# Tuning a minibinder against Albula profilin

The binder covers a patch of Albula profilin where exposed strands meet loops and the beginning of a helix. This surface mixes charged side chains with hydrophobic spots and open glycine backbone. The 68-residue minibinder starts with its first helix laid across it.

Target: MSWDAHVDDIMQPDNVIDCAIVGCLPGQELMWGSFKDGTFRNITSAEVKALMTSERSSLLSNGVTLGNIKCTVLRDMLFDPDSDTDTGTGTMDLRTKATGNEPTYCICVVKTKTALVFVKGKPDSHGGNLNVVADKKVSYLKSCGY

Starting binder: SAREAREEAVEMLRTQIDRLNYPLFYFSRRLRKRLGSGEAERRIRAARAIVEFLKRELRAEIRRVRAQ

A model of the two together, with the target as the first chain:
């Protein structure tokens, strides 16, 4: 199954509006697959490197960008071995910052050994419900050795 | 400017409201798994009431900051 096919699979629920899978190992922060009609296709290696920082508190204080869209970090368990998920995967929850009167969107990021999976929901989505979608795919990828 | 400082304070308060949504959500999933649905739901209801009260208080603070 191609990486874009995995993205399409994650996009199947109607509350998911964007998705990307990006390598996260040092020197290998490259796009593996993305939804072509969203902003996550624009996620850069620099943005992935920023998410992988050892200085986690700075993310909560300063936020991050994803595809050049500013985001507030709401919850960061990306490197926490005591993750709250059903599969014990590292997770991070974010929300886009508004520009004017535009809606904001919840984002869930899930980490494997080699990649980050990004999922964005509709404005009325519960951020935790995005984790359910992402975690199912990540469980499969982990079983494949990613 | 004073207006920019007020808007920054409002955004900080909005962020705290949004953050209140997450611990309860993930904790609730764990409680349901451990305690069964009946007991878990009673505890989740009590915790949710506290969270909603805190969110209301923070929204009131936002209104006060904007009225300055």
């Amino acid at each position: 199954m191609s990486w874009d096919a995995h993205v399409d699979d994650i996009m199947q629920p109607d509350n998911v509006i964007d998705c990307a899978i990006v390598g996260c190992l040092p020197g290998q922060e490259l796009m593996w697959g993305s939804f072509k009609d969203g902003t996550f296709r624009n996620i850069t290696s620099a943005e992935v490197k920023a998410l992988m920082t050892s200085e986690r508190s700075s993310l909560l204080s300063n936020g991050v960008t994803l595809g050049n869209i500013k985001c507030t970090v709401l919850r960061d368990m990306l490197f926490d071995p005591d993750s709250d998920t059903d599969t014990g995967t590292g997770t991070m929850d974010l929300r886009t910052k508004a520009t004017g009167n535009e809606p904001t969107y919840c984002i869930c990021v899930v980490k494997t050994k080699t990649a980050l999976v990004f999922v964005k929901g509709k404005p009325d989505s519960h951020g935790g419900n995005l984790n359910v979608v992402a975690d199912k795919k990540v469980s499969y990828l982990k079983s494949c050795g990613y | 400017s004073a207006r920019e400082a007020r808007e920054e304070a409002v955004e900080m308060l909005r962020t705290q409201i949004d953050r209140l949504n997450y611990p309860l959500f993930y904790f609730s999933r764990r409680l349901r798994k451990r305690l069964g649905s009946g007991e878990a739901e009673r505890r989740i209801r009590a915790a949710r009431a506290i969270v909603e009260f805190l969110k209301r208080e923070l929204r009131a603070e936002i209104r006060r900051v904007r009225a300055q």

All structures and binding effects here are computed estimates, and only experiments could confirm them. Each candidate is made from the incumbent, the best design so far, and compared with it.

## Asp18 to Asn, Phe25 to Tyr, Arg29 to Tyr

This candidate badly underperforms the starting design in silico, and has no reliable pose. Binder Asp18 normally forms a salt bridge with target Arg95, Phe25 rests on target Gly128, and Arg29 hydrogen-bonds to target Asn131. Neutral Asn cannot keep the salt bridge, though any of the changes could be responsible.

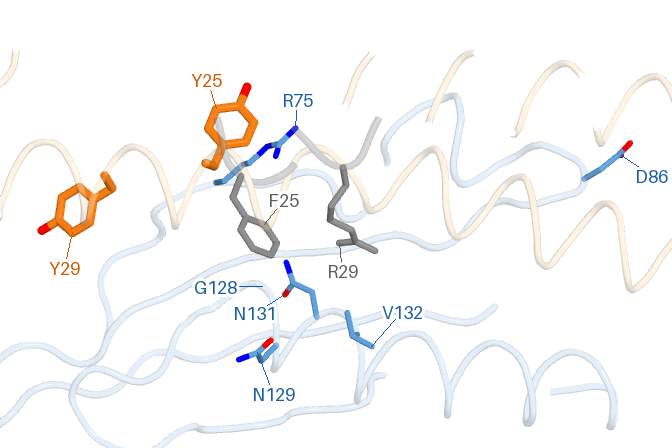
Phe25 to Tyr and Arg29 to Tyr near target Gly128 and Asn131, with old side chains gray, new ones orange and target residues blue. Here and below, any dashes link polar atoms that lie close in one sampled model; only those that persist from model to model count as bonds in the text.

## Asp18 to Tyr, Tyr26 to Arg, Arg29 to Ile

Together these are predicted to weaken binding severely. Binder Tyr26 lies against target Arg75, Asp93 and Asn131, hydrogen-bonding to Asp93. Arg there might be repelled by target Arg75, while the other changes remove charged polar partners. No trustworthy pose emerges to distinguish these explanations.

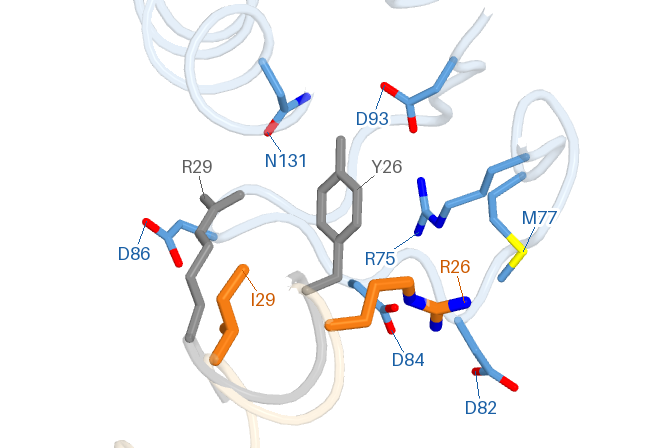
Tyr26 to Arg and Arg29 to Ile, overlaid on the earlier pose near target Arg75, Asp93 and Asn131.

## Phe25 to Thr

Thr makes a poorer predicted binder, with uncertain placement. Target Gly128 has no side chain, so a broad ring can lie close against its backbone. Small, branched Thr probably covers less of it.

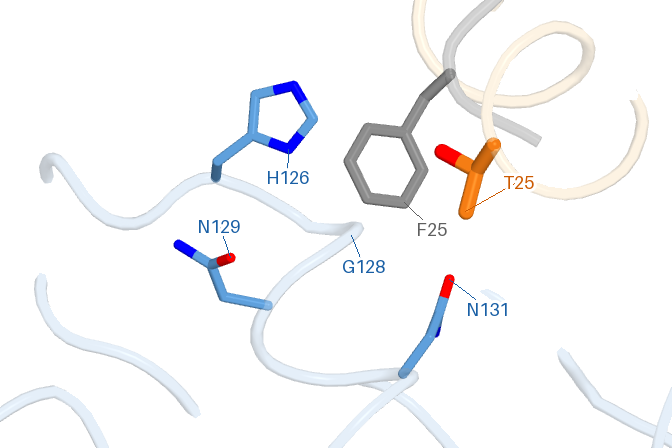
Phe25 to Thr beside target Gly128, Asn129 and Asn131.

## Tyr22 to Leu

The modelled interface deteriorates sharply. Binder Tyr22 spans target Leu74, Arg75, Asp93 and Gly127. Leu may fit this spot poorly in the present arrangement, but the model offers no dependable pose to show why.

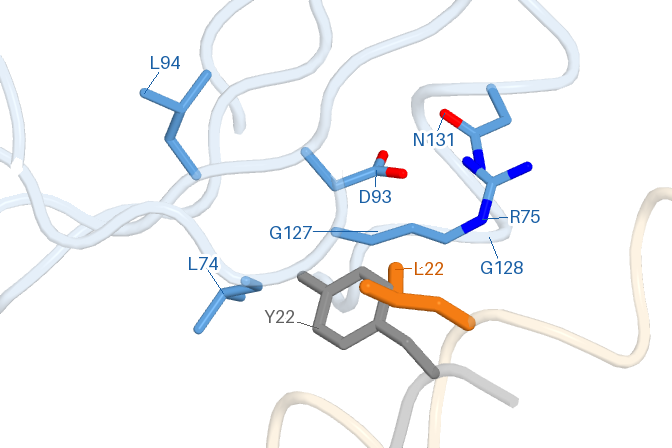
Tyr22 to Leu among target Leu74, Arg75, Asp93 and Gly127.

## Tyr26 to Gln

This single change is expected to hurt a great deal, and the docking becomes ambiguous. Gln can still hydrogen-bond, but lacks the ring that lies against target Arg75. Polarity alone therefore seems insufficient here.

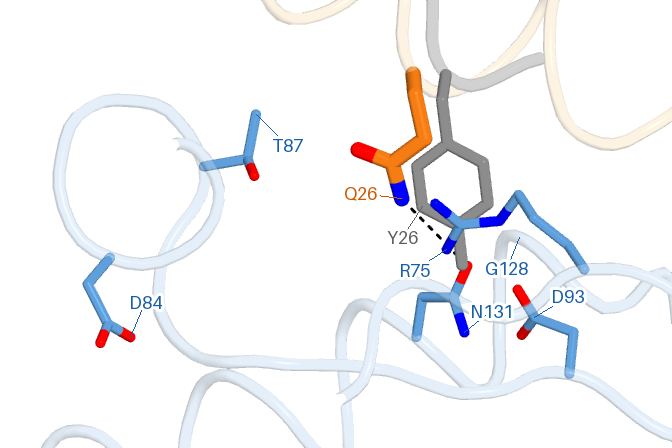
Tyr26 to Gln near target Arg75, Asp93 and Asn131.

## Phe25 to Met, Tyr26 to Lys, Arg29 to Asn

The result is a much poorer predicted binder with no settled pose. Flexible chains replace the rings that meet target Gly128 and Arg75, and shorter Asn may not reach target Asn131. Losing Tyr26 could suffice, judging by the previous candidate.

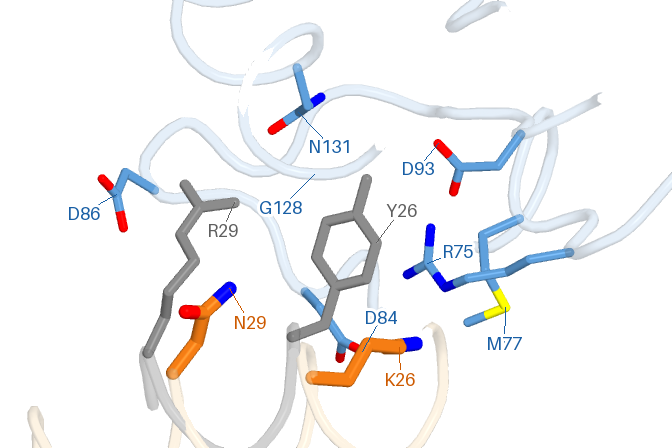
Tyr26 to Lys and Arg29 to Asn, superimposed on the earlier pose near target Arg75, Asp93 and Asn131.

## Glu7 to Ala

Ala outperforms in silico, and this candidate becomes the incumbent. Neither residue touches the target consistently, although binder Tyr26 gains contact with target Thr85. Ala may stabilize the first helix, but the contacts do not explain the gain.

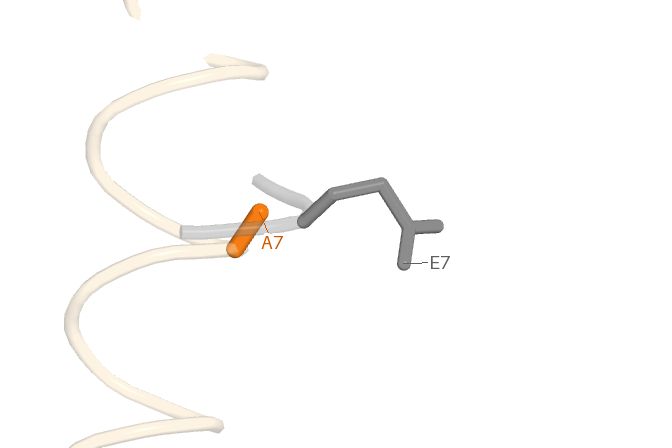
Glu7 to Ala, with no target residue close enough to draw.

## Asp18 to Val

Val is predicted to weaken binding, so Asp stays. The binder adopts a different pose, with position 18 leaving target Leu74 and Arg95 for target Asn131, Val132 and Asp135. This suggests the salt bridge helps locate the helix.

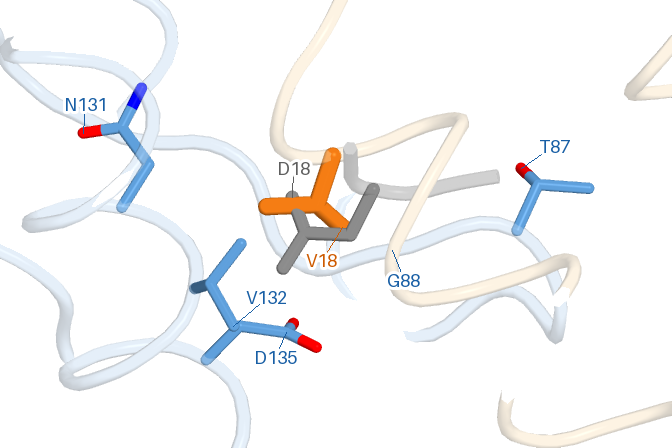
Asp18 to Val near target Asn131, Val132 and Asp135, with the old binder laid onto the new pose.

## Arg19 to Gln, Tyr26 to Glu, Arg29 to Lys

This combination underperforms by a wide margin in silico and cannot be placed convincingly. In the incumbent, Arg19 hydrogen-bonds to the backbone of target Leu60 and Val73, and Arg29 pairs with target Asp86. Lys keeps that positive charge, but Glu26 would bring acid toward target Asp84 and Asp93, a plausible liability.

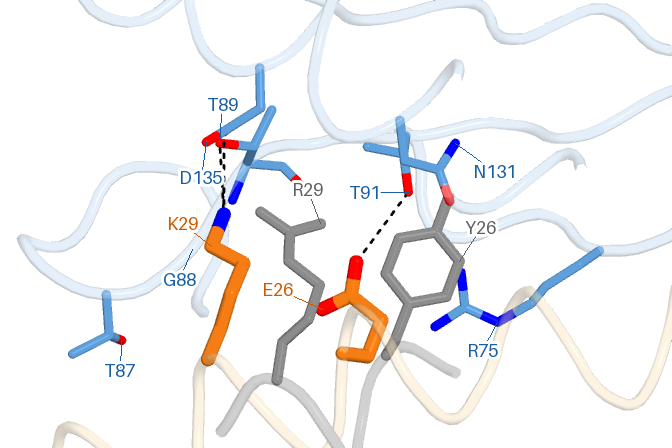
Tyr26 to Glu and Arg29 to Lys near target Arg75, Thr91, Asn131 and Asp135.

## Asp18 to Glu, Arg30 to Ser, Ala60 to Leu

A large deterioration of the modelled interface follows, leaving the pose unresolved. Glu keeps the charge facing target Arg95 but lengthens its reach, while Ser cannot maintain Arg30's salt bridge with target Asp84. Binder Ala60, on the second helix, has no lasting target contact. The individual effects cannot be separated.

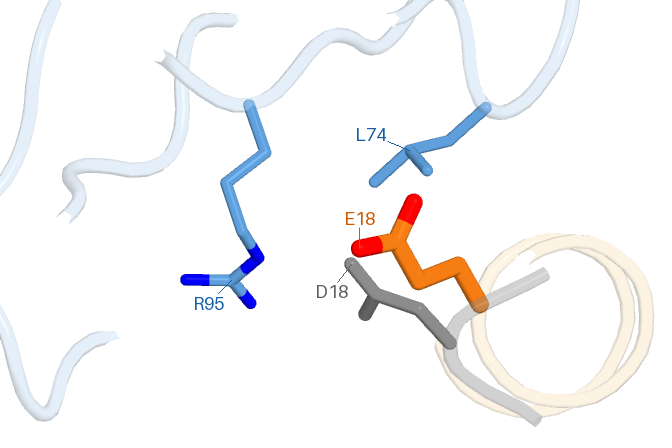
Asp18 to Glu, overlaid on the earlier pose beside target Leu74 and Arg95.

## Arg19 to Glu, Asn21 to Tyr, Tyr26 to Leu

These changes are expected to hurt heavily, and no credible pose appears. Glu cannot donate Arg19's hydrogen bonds to the target backbone, and Tyr adds bulk where Asn21 meets target His126. Leu26 offers neither a ring nor a hydroxyl for target Asp93.

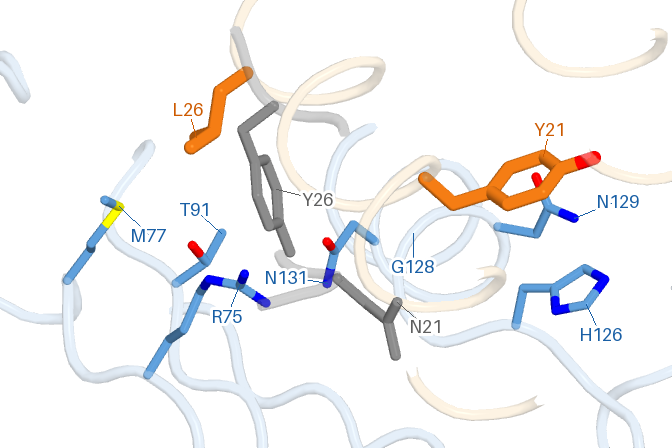
Tyr26 to Leu and Asn21 to Tyr near target Arg75, His126 and Asn131.

## Thr15 to Asn, Tyr22 to Ala, Arg30 to Leu

Predicted binding is far weaker, with no clear docking arrangement. Binder Thr15 only grazes target Thr72, so the other changes look more consequential. Ala22 would leave space over target Asp93 and Gly127, and Leu30 cannot pair with target Asp84.

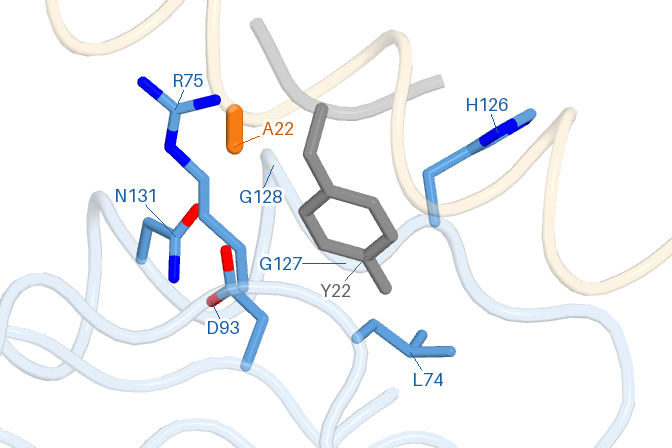
Tyr22 to Ala near target Leu74, Asp93 and Gly127.

## Arg14 to Asn, Tyr22 to Ile, Arg29 to Lys

The modelled interface improves greatly, making this the new incumbent. Where Arg14 had no stable partner, Asn contacts target Arg95 and hydrogen-bonds to target His126. Ile22 keeps only target Asp93 and Gly127 from the tyrosine's footprint. Lys29 lies along target Thr85 and Asp86 and forms a salt bridge with target Asp135.

The pose shifts too. Binder Arg3 reaches target Asn101 and binder Glu11 engages target Lys97 and Ala98, while binder Arg19 loses its hydrogen bonds to the target backbone. Since Leu22 alone fared badly, Ile may depend on its different branching or on the accompanying changes. No single change can take the credit.

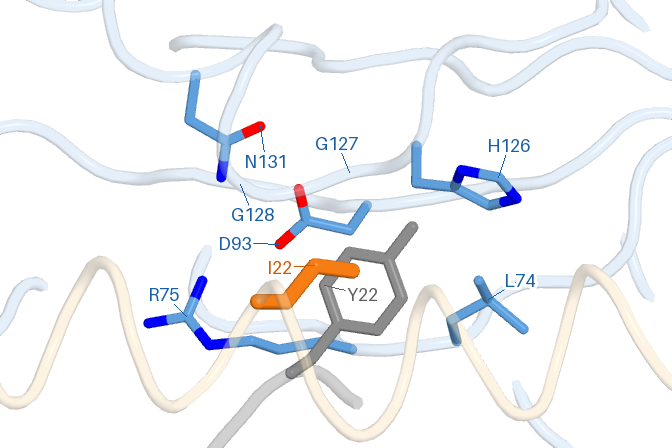
Tyr22 to Ile near target Leu74, Asp93 and Gly127.

## Lys29 to Tyr

Tyr makes a far poorer predicted binder, without a well-defined pose. Lys29 sits between target Asp86 and Asp135, so exchanging its positive charge for a bulky neutral ring probably costs electrostatic attraction.

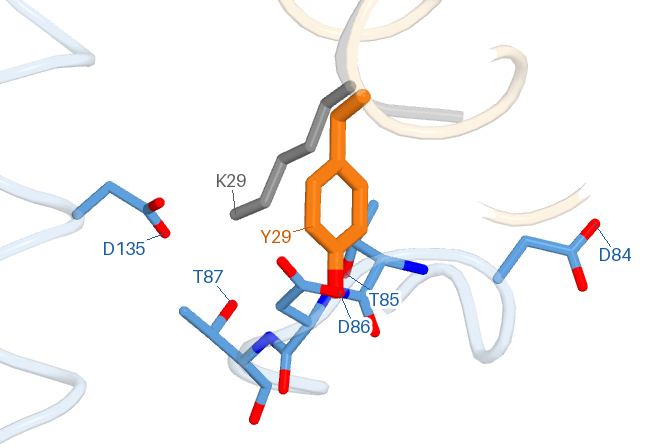
Lys29 to Tyr, superimposed on the earlier pose near target Thr85, Asp86 and Asp135.

## Asn14 to His, Asn21 to Gln, Arg59 to Met

This set is predicted to strengthen binding and takes over as incumbent. His14 keeps target Arg95 and His126 and adds a hydrogen bond to target Asp124, as suits a ring that can both donate and accept. Gln21 preserves hydrogen bonds to target Asn129 and the Gly127 backbone. Met59 settles against target Asp124, whereas Arg merely brushed target His126.

Binder Arg66 also gains a salt bridge with target Asp124, while binder Arg30 loses its bridge with target Asp84. Fuller engagement of that Asp124 may explain the gain, but no change is tested alone.

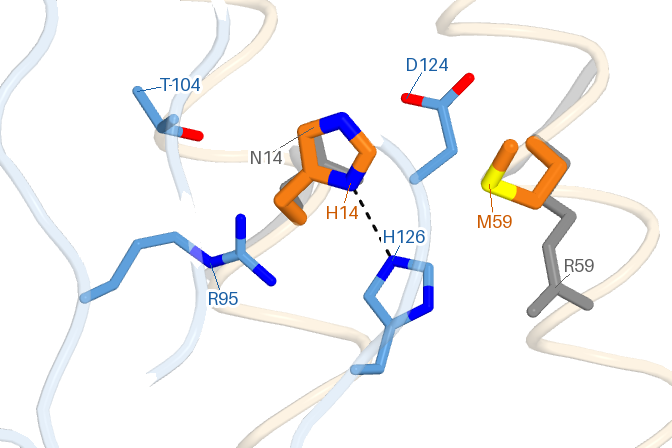
Asn14 to His and Arg59 to Met around target Arg95, Asp124 and His126.

## Arg66 to Ala

Predicted binding is essentially unchanged, and the incumbent keeps Arg66. Ala loses the salt bridge with target Asp124, and binder Glu11 loses its own with target Lys97. Both seem dispensable here, perhaps because water competes for exposed charges.

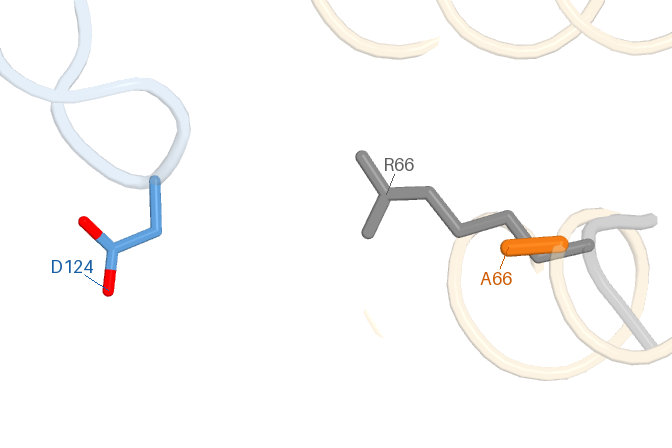
Arg66 to Ala beside target Asp124.

## What this surface asks of a binder

The best design carries Ala7, His14, Gln21, Ile22, Lys29 and Met59. It far outperforms the starting binder in silico, and its interface is modelled with confidence.

Final binder: SAREARAEAVEMLHTQIDRLQIPLFYFSKRLRKRLGSGEAERRIRAARAIVEFLKRELMAEIRRVRAQ

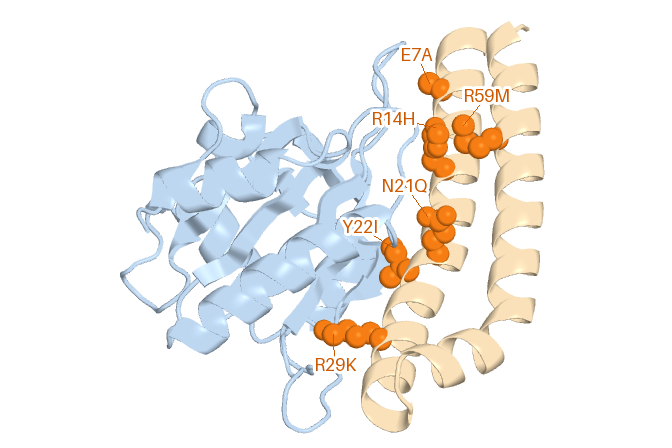
The final complex, with the target pale blue, the binder pale orange and side chains that differ from the start as orange spheres.

The predictions favor a first helix that holds Asp18 opposite target Arg95 and Lys29 opposite target Asp135, with aromatics between them. Binder Phe25 finally covers target Asn131, Val132 and Asp135, while binder Tyr26 lies on target Arg75 and hydrogen-bonds to target Thr91 and Asn131. Single changes support keeping all four.

With less direct evidence, they favor hydrogen-bonding side chains at binder positions 14 and 21, facing the target stretch from Asp124 to Asn129, alongside Ile22 and Met59 for packing. Ala7 is favored despite lacking steady contact, and Arg66 appears optional.

The changes to avoid, on these predictions, are replacing Tyr26, shrinking Phe25 to Thr, putting Val at 18 or Tyr at 29, and assuming that Leu can stand in for Ile at 22.